# Mutating a minibinder against an OmpA-like domain protein

The target is an OmpA-like domain-containing protein from the FCB group: MMRRWGLVCLMSIAAIPVSAQFAPPRVVGVINQPNSGDRSQAMLDDRRYLIDRGVETSIFRGDILNVYRERRLSRRMPEPLRLFIGTMTITDSQRGSSVGVFTPHEPMMSQAVIKLKTALKNDLVVPRLILDSGVLFDAGQFALNPRAQAEFAKVAEFVQMFSPAKLVIEGHTDSDGEDMSNLRLSEQRAGEIRKYLINNYVFISAGMIEARGFGESRPLVPNDSRENKALNRRIEVIIWE

The starting binder has 64 residues: SRKERYFGEFKQFIREAAETNGLSVAKVLEYSREAIDAGNEFFADVLGDDDDPIDPDELLASAA

Computed backbone of the complex, before any changes:
Amino acid sequence: MMRRWGLVCLMSIAAIPVSAQFAPPRVVGVINQPNSGDRSQAMLDDRRYLIDRGVETSIFRGDILNVYRERRLSRRMPEPLRLFIGTMTITDSQRGSSVGVFTPHEPMMSQAVIKLKTALKNDLVVPRLILDSGVLFDAGQFALNPRAQAEFAKVAEFVQMFSPAKLVIEGHTDSDGEDMSNLRLSEQRAGEIRKYLINNYVFISAGMIEARGFGESRPLVPNDSRENKALNRRIEVIIWE
Amino acid sequence: SRKERYFGEFKQFIREAAETNGLSVAKVLEYSREAIDAGNEFFADVLGDDDDPIDPDELLASAA
């Protein structure tokens, strides 16, 4: 049974389009080809990738974005899987495009089926907001620090910019401590943030936001200094859809 | 051992794919069944491996 009054309401508000038209940024090509066809790993490390989105999606010079490759393992899958293959460090950004340098995620990119450790055309380059875990939580704790409220205002603004259908909150640690303890802590931290966002922002519903922990398995930078470890202790708010 | 290493890397792939996409390991493994069967055929037919094929259901039980 159709609810005809709903159609009349839509006609009455016809001037307001639905803004959920987020399409994740994608790699469209390489803009600096190696001279003389040199295919060495060093030449692959210097490649610059053109991305089909820029400042209009909060992609700015110096940003480090997640890169995913879509892969459909079976025709029965309703959507392809996103394989985390590395990060893109943005060197230039403007309206409508950006340029980045790719850093491979070695656990995924070292598998035998991967011929080259590069980004490819149509790989996803996904916007994210990075929050310092040291501001949000006390060491080793997953209860939110009262000071975290200011950071969540930034999250709310970021989410509203994209009007996403799906968000992912990822927890990450540095390499100090035991792997399984870091995994559990990161999962708990992401979960607390998910709960907070749902409870405090009406435009964030339980159905649109997921929380995941990765422990120390996905460092943003090498765990080789105190400063780098602090960068790895983070929460990522990812615009998924 | 080459077969064991190959399927060991496959377990790691399934775990990472499941985590990244918010799916259970069992679900990703289910989608991967064709790839597992192809791997078993490769070891038997191309590499001459006489060992028992890897059972997708046993791999599912061990991948948790």

The target site spans strands bearing Tyr68, Leu81 and Arg212, loops bearing Leu73, Arg76, Val113 and Phe214, and a helical stretch around Met108. All structures and binding changes here are computed by a model, not measured.

Each candidate mutates the binder and is compared with the working design, the best so far. Initially that is the starting binder, which the model cannot place reliably on the target.

## Thr20→Asp/Asn21→Asp

Two neighbors in the binder's first helix, neither with assignable contacts, become acidic. The candidate is a poorer predicted binder and is dropped. Its placement stays uncertain, so contacts offer no explanation.

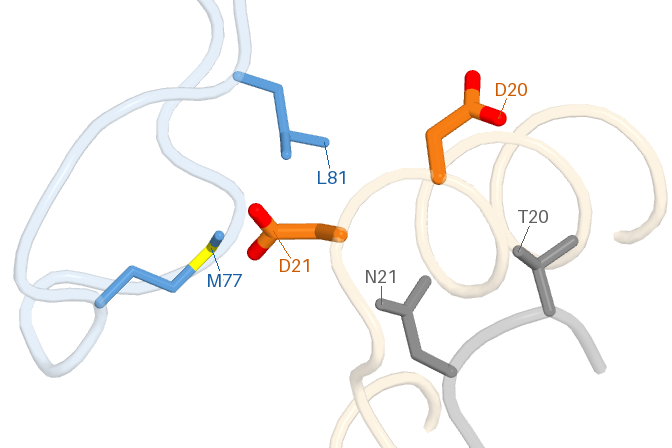
Thr20→Asp/Asn21→Asp near target Met77 and Leu81, with the old binder overlaid on the new pose, old side chains gray, new ones orange and target residues blue. Each close-up shows one of several predicted models, with close polar atoms joined by dashes; the text follows the consensus of the predictions, so the two can differ.

## Phe13→Met/Tyr31→Ile

Aromatics in the first and second helices, with no known partners, give way to aliphatic side chains. This makes a poorer predicted binder, again without a reliable position. Losing broad ring surfaces may hurt.

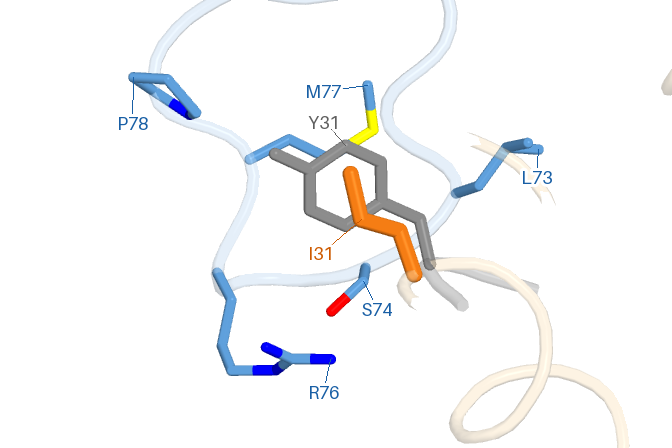
Tyr31→Ile beside target Leu73, Ser74 and Met77.

## Glu9→Gln/Glu16→Lys

Along the first helix, one acid is neutralized and another reversed in charge; neither has defined contacts. The result is a poorer predicted binder, still unplaced. Removing negative charge may be unhelpful against an arginine-rich site.

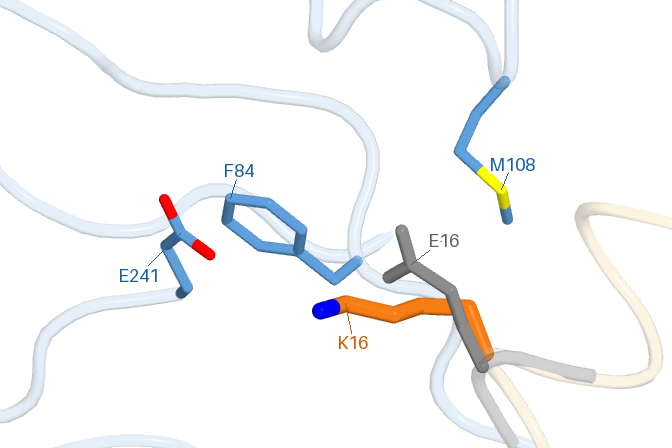
Glu16→Lys near target Phe84, Met108 and Glu241, with the old binder overlaid on the new pose.

## Asn21→His/Glu30→Asp

The first helix gains an imidazole ring and an acid in the second is shortened, both at positions without established partners. The candidate is a poorer predicted binder, and its uncertain placement leaves the cause open.

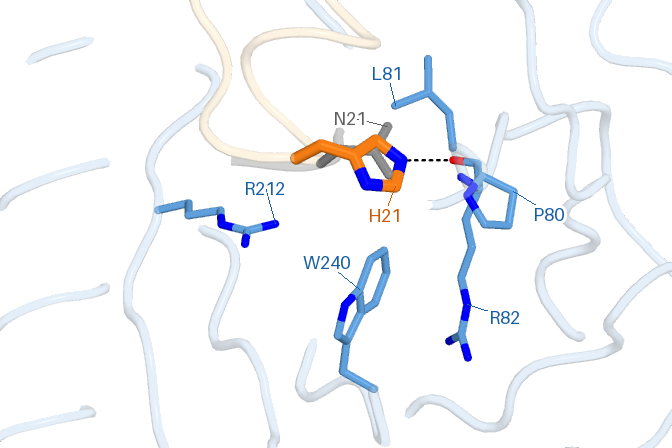
Asn21→His near target Leu81, Arg82 and Arg212.

## Phe13→Leu/Glu16→Leu

Leucines replace a ring and an acid about a turn apart, neither with assignable contacts. A poorer predicted binder results, with no dependable interface to explain it. The starting binder remains the working design.

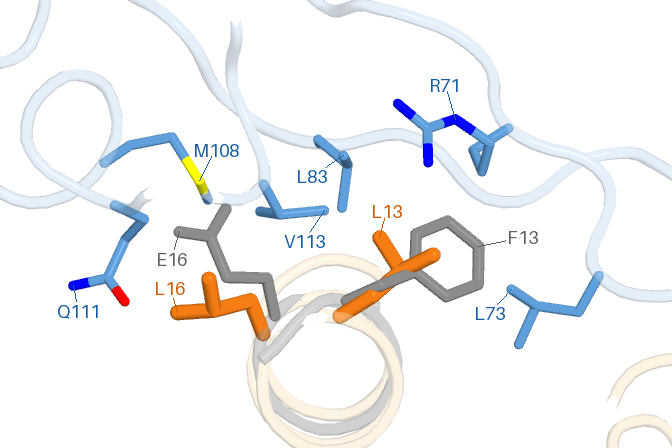
Phe13→Leu/Glu16→Leu near target Leu83, Met108 and Val113, with the old binder overlaid on the new pose.

## Gly8→Ala/Glu19→Arg

In the first helix, a glycine gains a methyl group and an acid becomes basic; neither has known partners. This candidate is a better predicted binder and becomes the working design.

The model now places the binder, with Arg19 lying against target Phe214. Ala8 makes no consistent target contact. Arginine suits an aromatic face and alanine favors helices more than glycine does, so either could contribute.

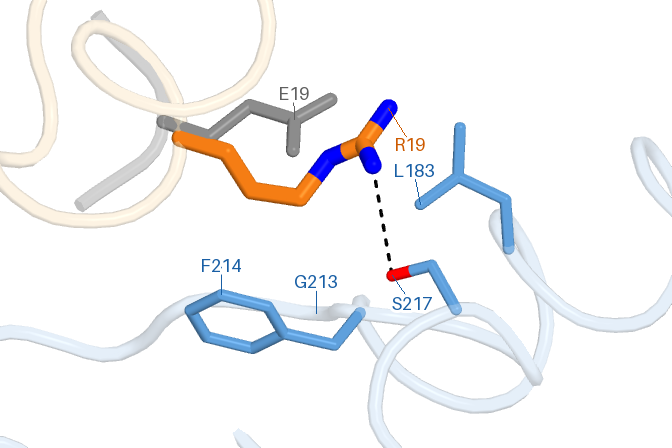
Glu19→Arg beside target Leu183, Phe214 and Ser217.

## Glu9→Tyr/Asn21→Glu

Binder Glu9 grazes target Gln111 and Ala112. Binder Asn21 rests against target Leu81 and Arg82, hydrogen bonding to the Arg82 backbone and, through its own backbone, to Arg212.

Replacing both gives a much poorer predicted binder that cannot be placed reliably. Despite the nearby arginines, glutamate may fit badly: it is longer than asparagine and lacks the amide's hydrogen bond donor. Tyr9 could also be responsible.

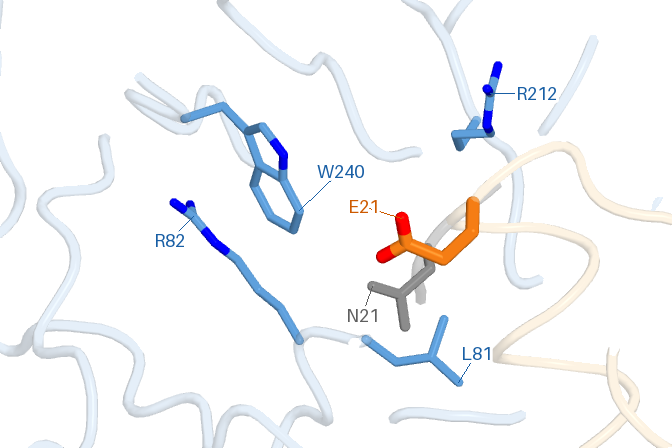
Asn21→Glu near target Leu81, Arg82 and Arg212.

## Leu23→Tyr/Glu34→Arg

Leu23, in a binder loop, brushes target Leu81, while Glu34 in the second helix just reaches target Ser74. With both enlarged, the candidate is a far poorer predicted binder and loses its defined position. Arg34 may repel target Arg76, or tyrosine may crowd the loop.

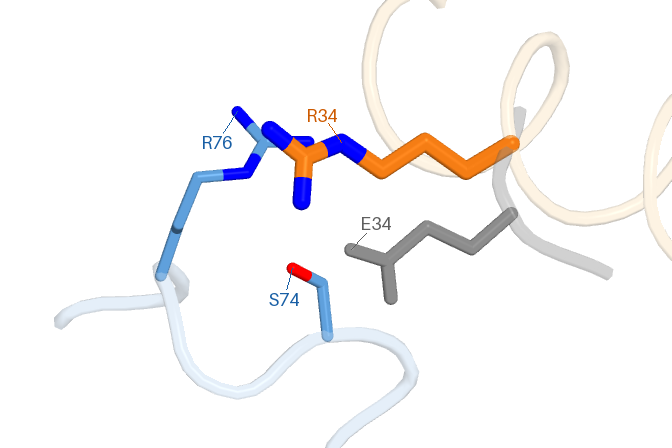
Glu34→Arg near target Ser74 and Arg76, with the variant overlaid on the earlier pose.

## Arg19→Thr/Asn21→Tyr

These mutations replace the binder's partner for target Phe214 and its amide bonded to the target Arg82 backbone. The outcome is a much poorer predicted binder with uncertain placement. Threonine probably cannot reach as arginine does, and tyrosine is unlikely to reproduce asparagine's compact geometry.

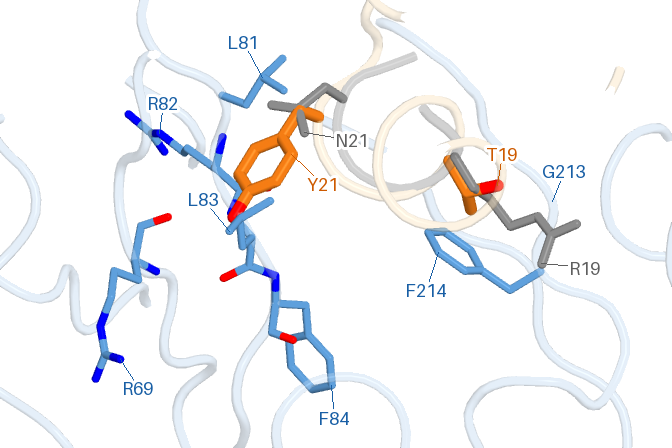
Arg19→Thr/Asn21→Tyr near target Arg82 and Phe214, with the variant overlaid on the earlier pose.

## Thr20→Tyr/Leu23→Phe

Binder Thr20 sits against target Tyr68 and hydrogen bonds to Arg218 and, through its backbone, to Arg212. Binder Leu23 lightly contacts target Leu81. Installing rings at both produces a far poorer predicted binder, with no dependable interface. Added bulk may disturb the polar contacts here.

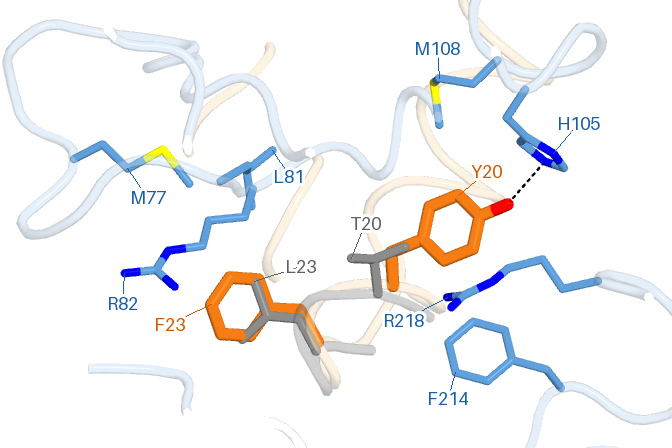
Thr20→Tyr/Leu23→Phe near target Leu81, Phe214 and Arg218.

## Tyr31→Ser/Glu34→Tyr

On the second helix, Tyr31 leans on target Ser74 and Met77, and Glu34 skims Ser74. Shifting the ring a turn along makes a much poorer predicted binder that the model cannot position. Serine likely covers too little surface, and an acid near target Arg76 is also gone.

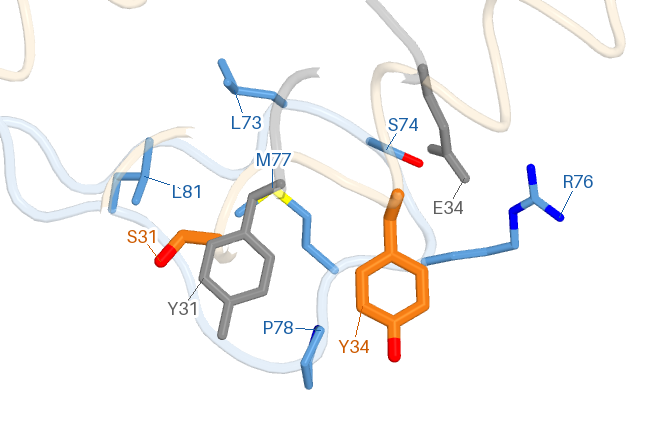
Tyr31→Ser/Glu34→Tyr beside target Ser74, Arg76 and Met77.

## Gly22→Trp/Val28→Lys

Binder loop residue Gly22 only grazes target Arg212, and Val28 in the second helix brushes target Leu73 and Leu81. This candidate is a far poorer predicted binder, without a reliable position. The turn may need glycine's flexibility, or lysine's charge may sit badly beside leucines. The Gly8→Ala/Glu19→Arg version remains the working design.

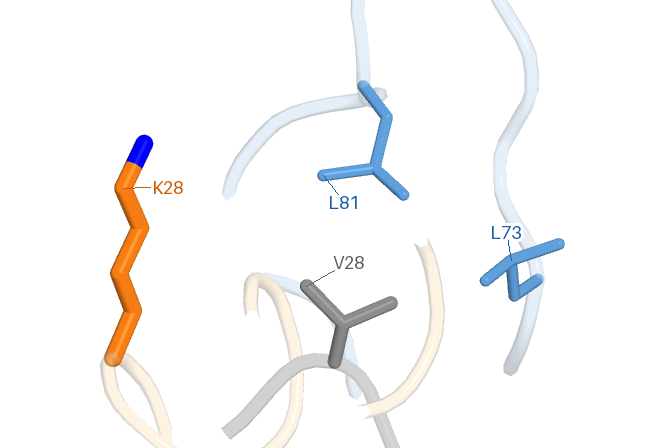
Val28→Lys near target Leu73 and Leu81, with the variant overlaid on the earlier pose.

## Arg5→Ala/Val46→Leu

Neither Arg5 in the first helix nor Val46 in the third contacts the target consistently. Mutating both yields a much better predicted binder, which is carried forward.

Ala5 stays out of contact, while Leu46 just reaches target Ala112 and Val113. Binder Phe13 shifts from target Leu73 to Val113, Glu9 settles against target Gln111, and Glu30 forms a salt bridge with target Arg76. Binder Asn21 loses its backbone bond to target Arg212. The longer leucine may help reseat the interface, though removing Arg5's charge could matter too.

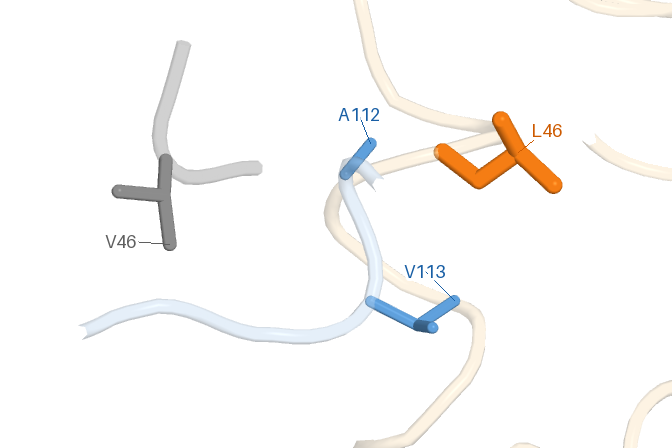
Val46→Leu beside target Ala112 and Val113, with the old binder overlaid on the new pose.

## Tyr6→Lys/Asn40→Asp

Tyr6, in the first helix, has no steady partner; binder loop residue Asn40 lightly touches target Arg72 and Leu73. The candidate is a better predicted binder and takes over as the working design.

Asp40 forms a salt bridge with target Arg71, adding charge without bulk. That is a plausible reason, although Lys6, which has no steady target contact, could act indirectly.

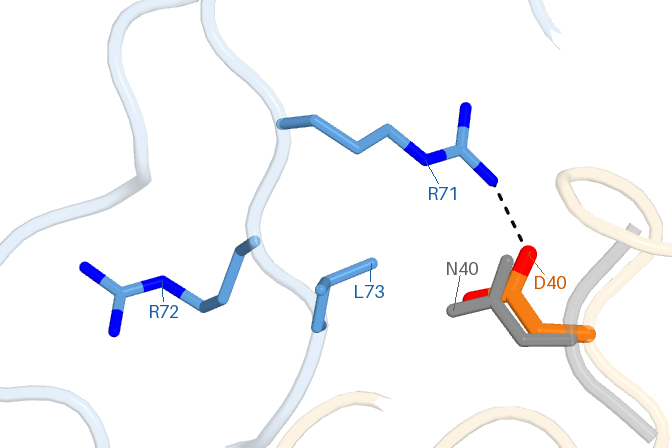
Asn40→Asp beside target Arg71, Arg72 and Leu73.

## Tyr31→Pro/Leu46→Gly

Binder Tyr31 now covers target Leu73, Ser74 and Met77, and Leu46 rests on target Val113. Replacing them leaves a much poorer predicted binder whose placement is uncertain. Both mutations remove nonpolar surface and tend to destabilize helices, so fold and interface may both suffer.

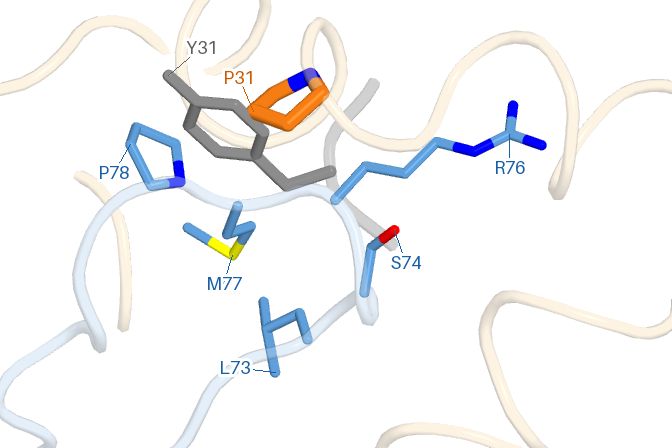
Tyr31→Pro near target Leu73, Ser74 and Met77.

## Thr20→Tyr/Glu34→Asn

Binder Thr20 still contacts target Tyr68, Arg212 and Arg218. Binder Glu34 now hydrogen bonds to target Ser74 and forms a salt bridge with Arg76. The candidate is a far poorer predicted binder and is set aside.

Tyr20 keeps the Tyr68 contact and Arg212 backbone bond and spreads across target Phe84, Phe214 and Arg218, but loses the Arg218 hydrogen bond. Asn34 retains only a hydrogen bond to Arg76. Binder Glu16 loses its bonds to target His105 and Arg218, and Phe13 leaves target Met108. The extra aromatic contact apparently cannot make up for these losses.

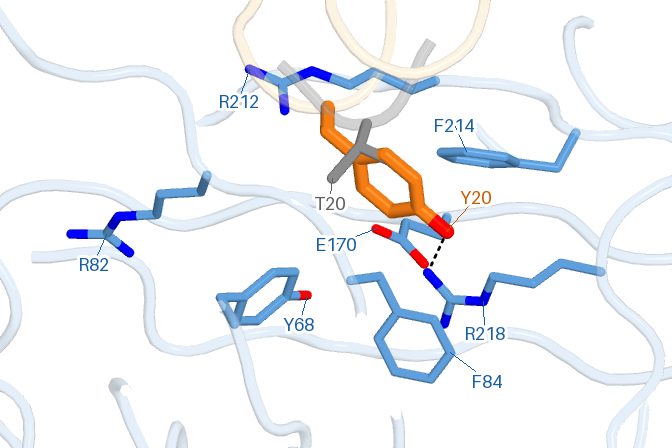
Thr20→Tyr among target Tyr68, Phe84, Phe214 and Arg218.

## The final design and what the target wants

The best design combines Gly8→Ala/Glu19→Arg, Arg5→Ala/Val46→Leu and Tyr6→Lys/Asn40→Asp. It is a much better predicted binder than the start, with a confidently modelled interface: SRKEAKFAEFKQFIREAARTNGLSVAKVLEYSREAIDAGDEFFADLLGDDDDPIDPDELLASAA

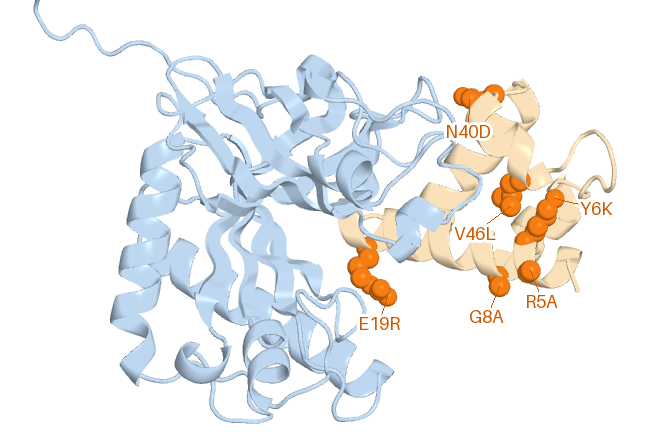
The final complex, with the target pale blue, the binder pale orange and side chains that differ from the start as orange spheres.

The predictions favor nonpolar coverage of target Leu73, Met77, Leu83, Met108 and Val113, supplied by binder aromatics Phe13, Tyr31, Phe42 and Phe43, along with Ala35 and Leu46. They also favor acids facing the target's arginines: binder Glu16 for Arg218, Glu30 and Glu34 for Arg76, and Asp40 for Arg71. Binder Lys27 sits near the like-charged Arg76, an untested place for improvement.

On the first helix, the modelled interface uses Glu9 against target Gln111 and Ala112, the long Arg19 against target Phe214, and compact polar Thr20 and Asn21 bonding to target Arg218 and the Arg82 backbone.

The predictions disfavor bulky rings at binder positions 20 to 23, replacing Asn21 or Tyr31, losing the acid at 34, and helix breakers at contact positions. Because every candidate pairs mutations, these preferences remain inferences about individual residues.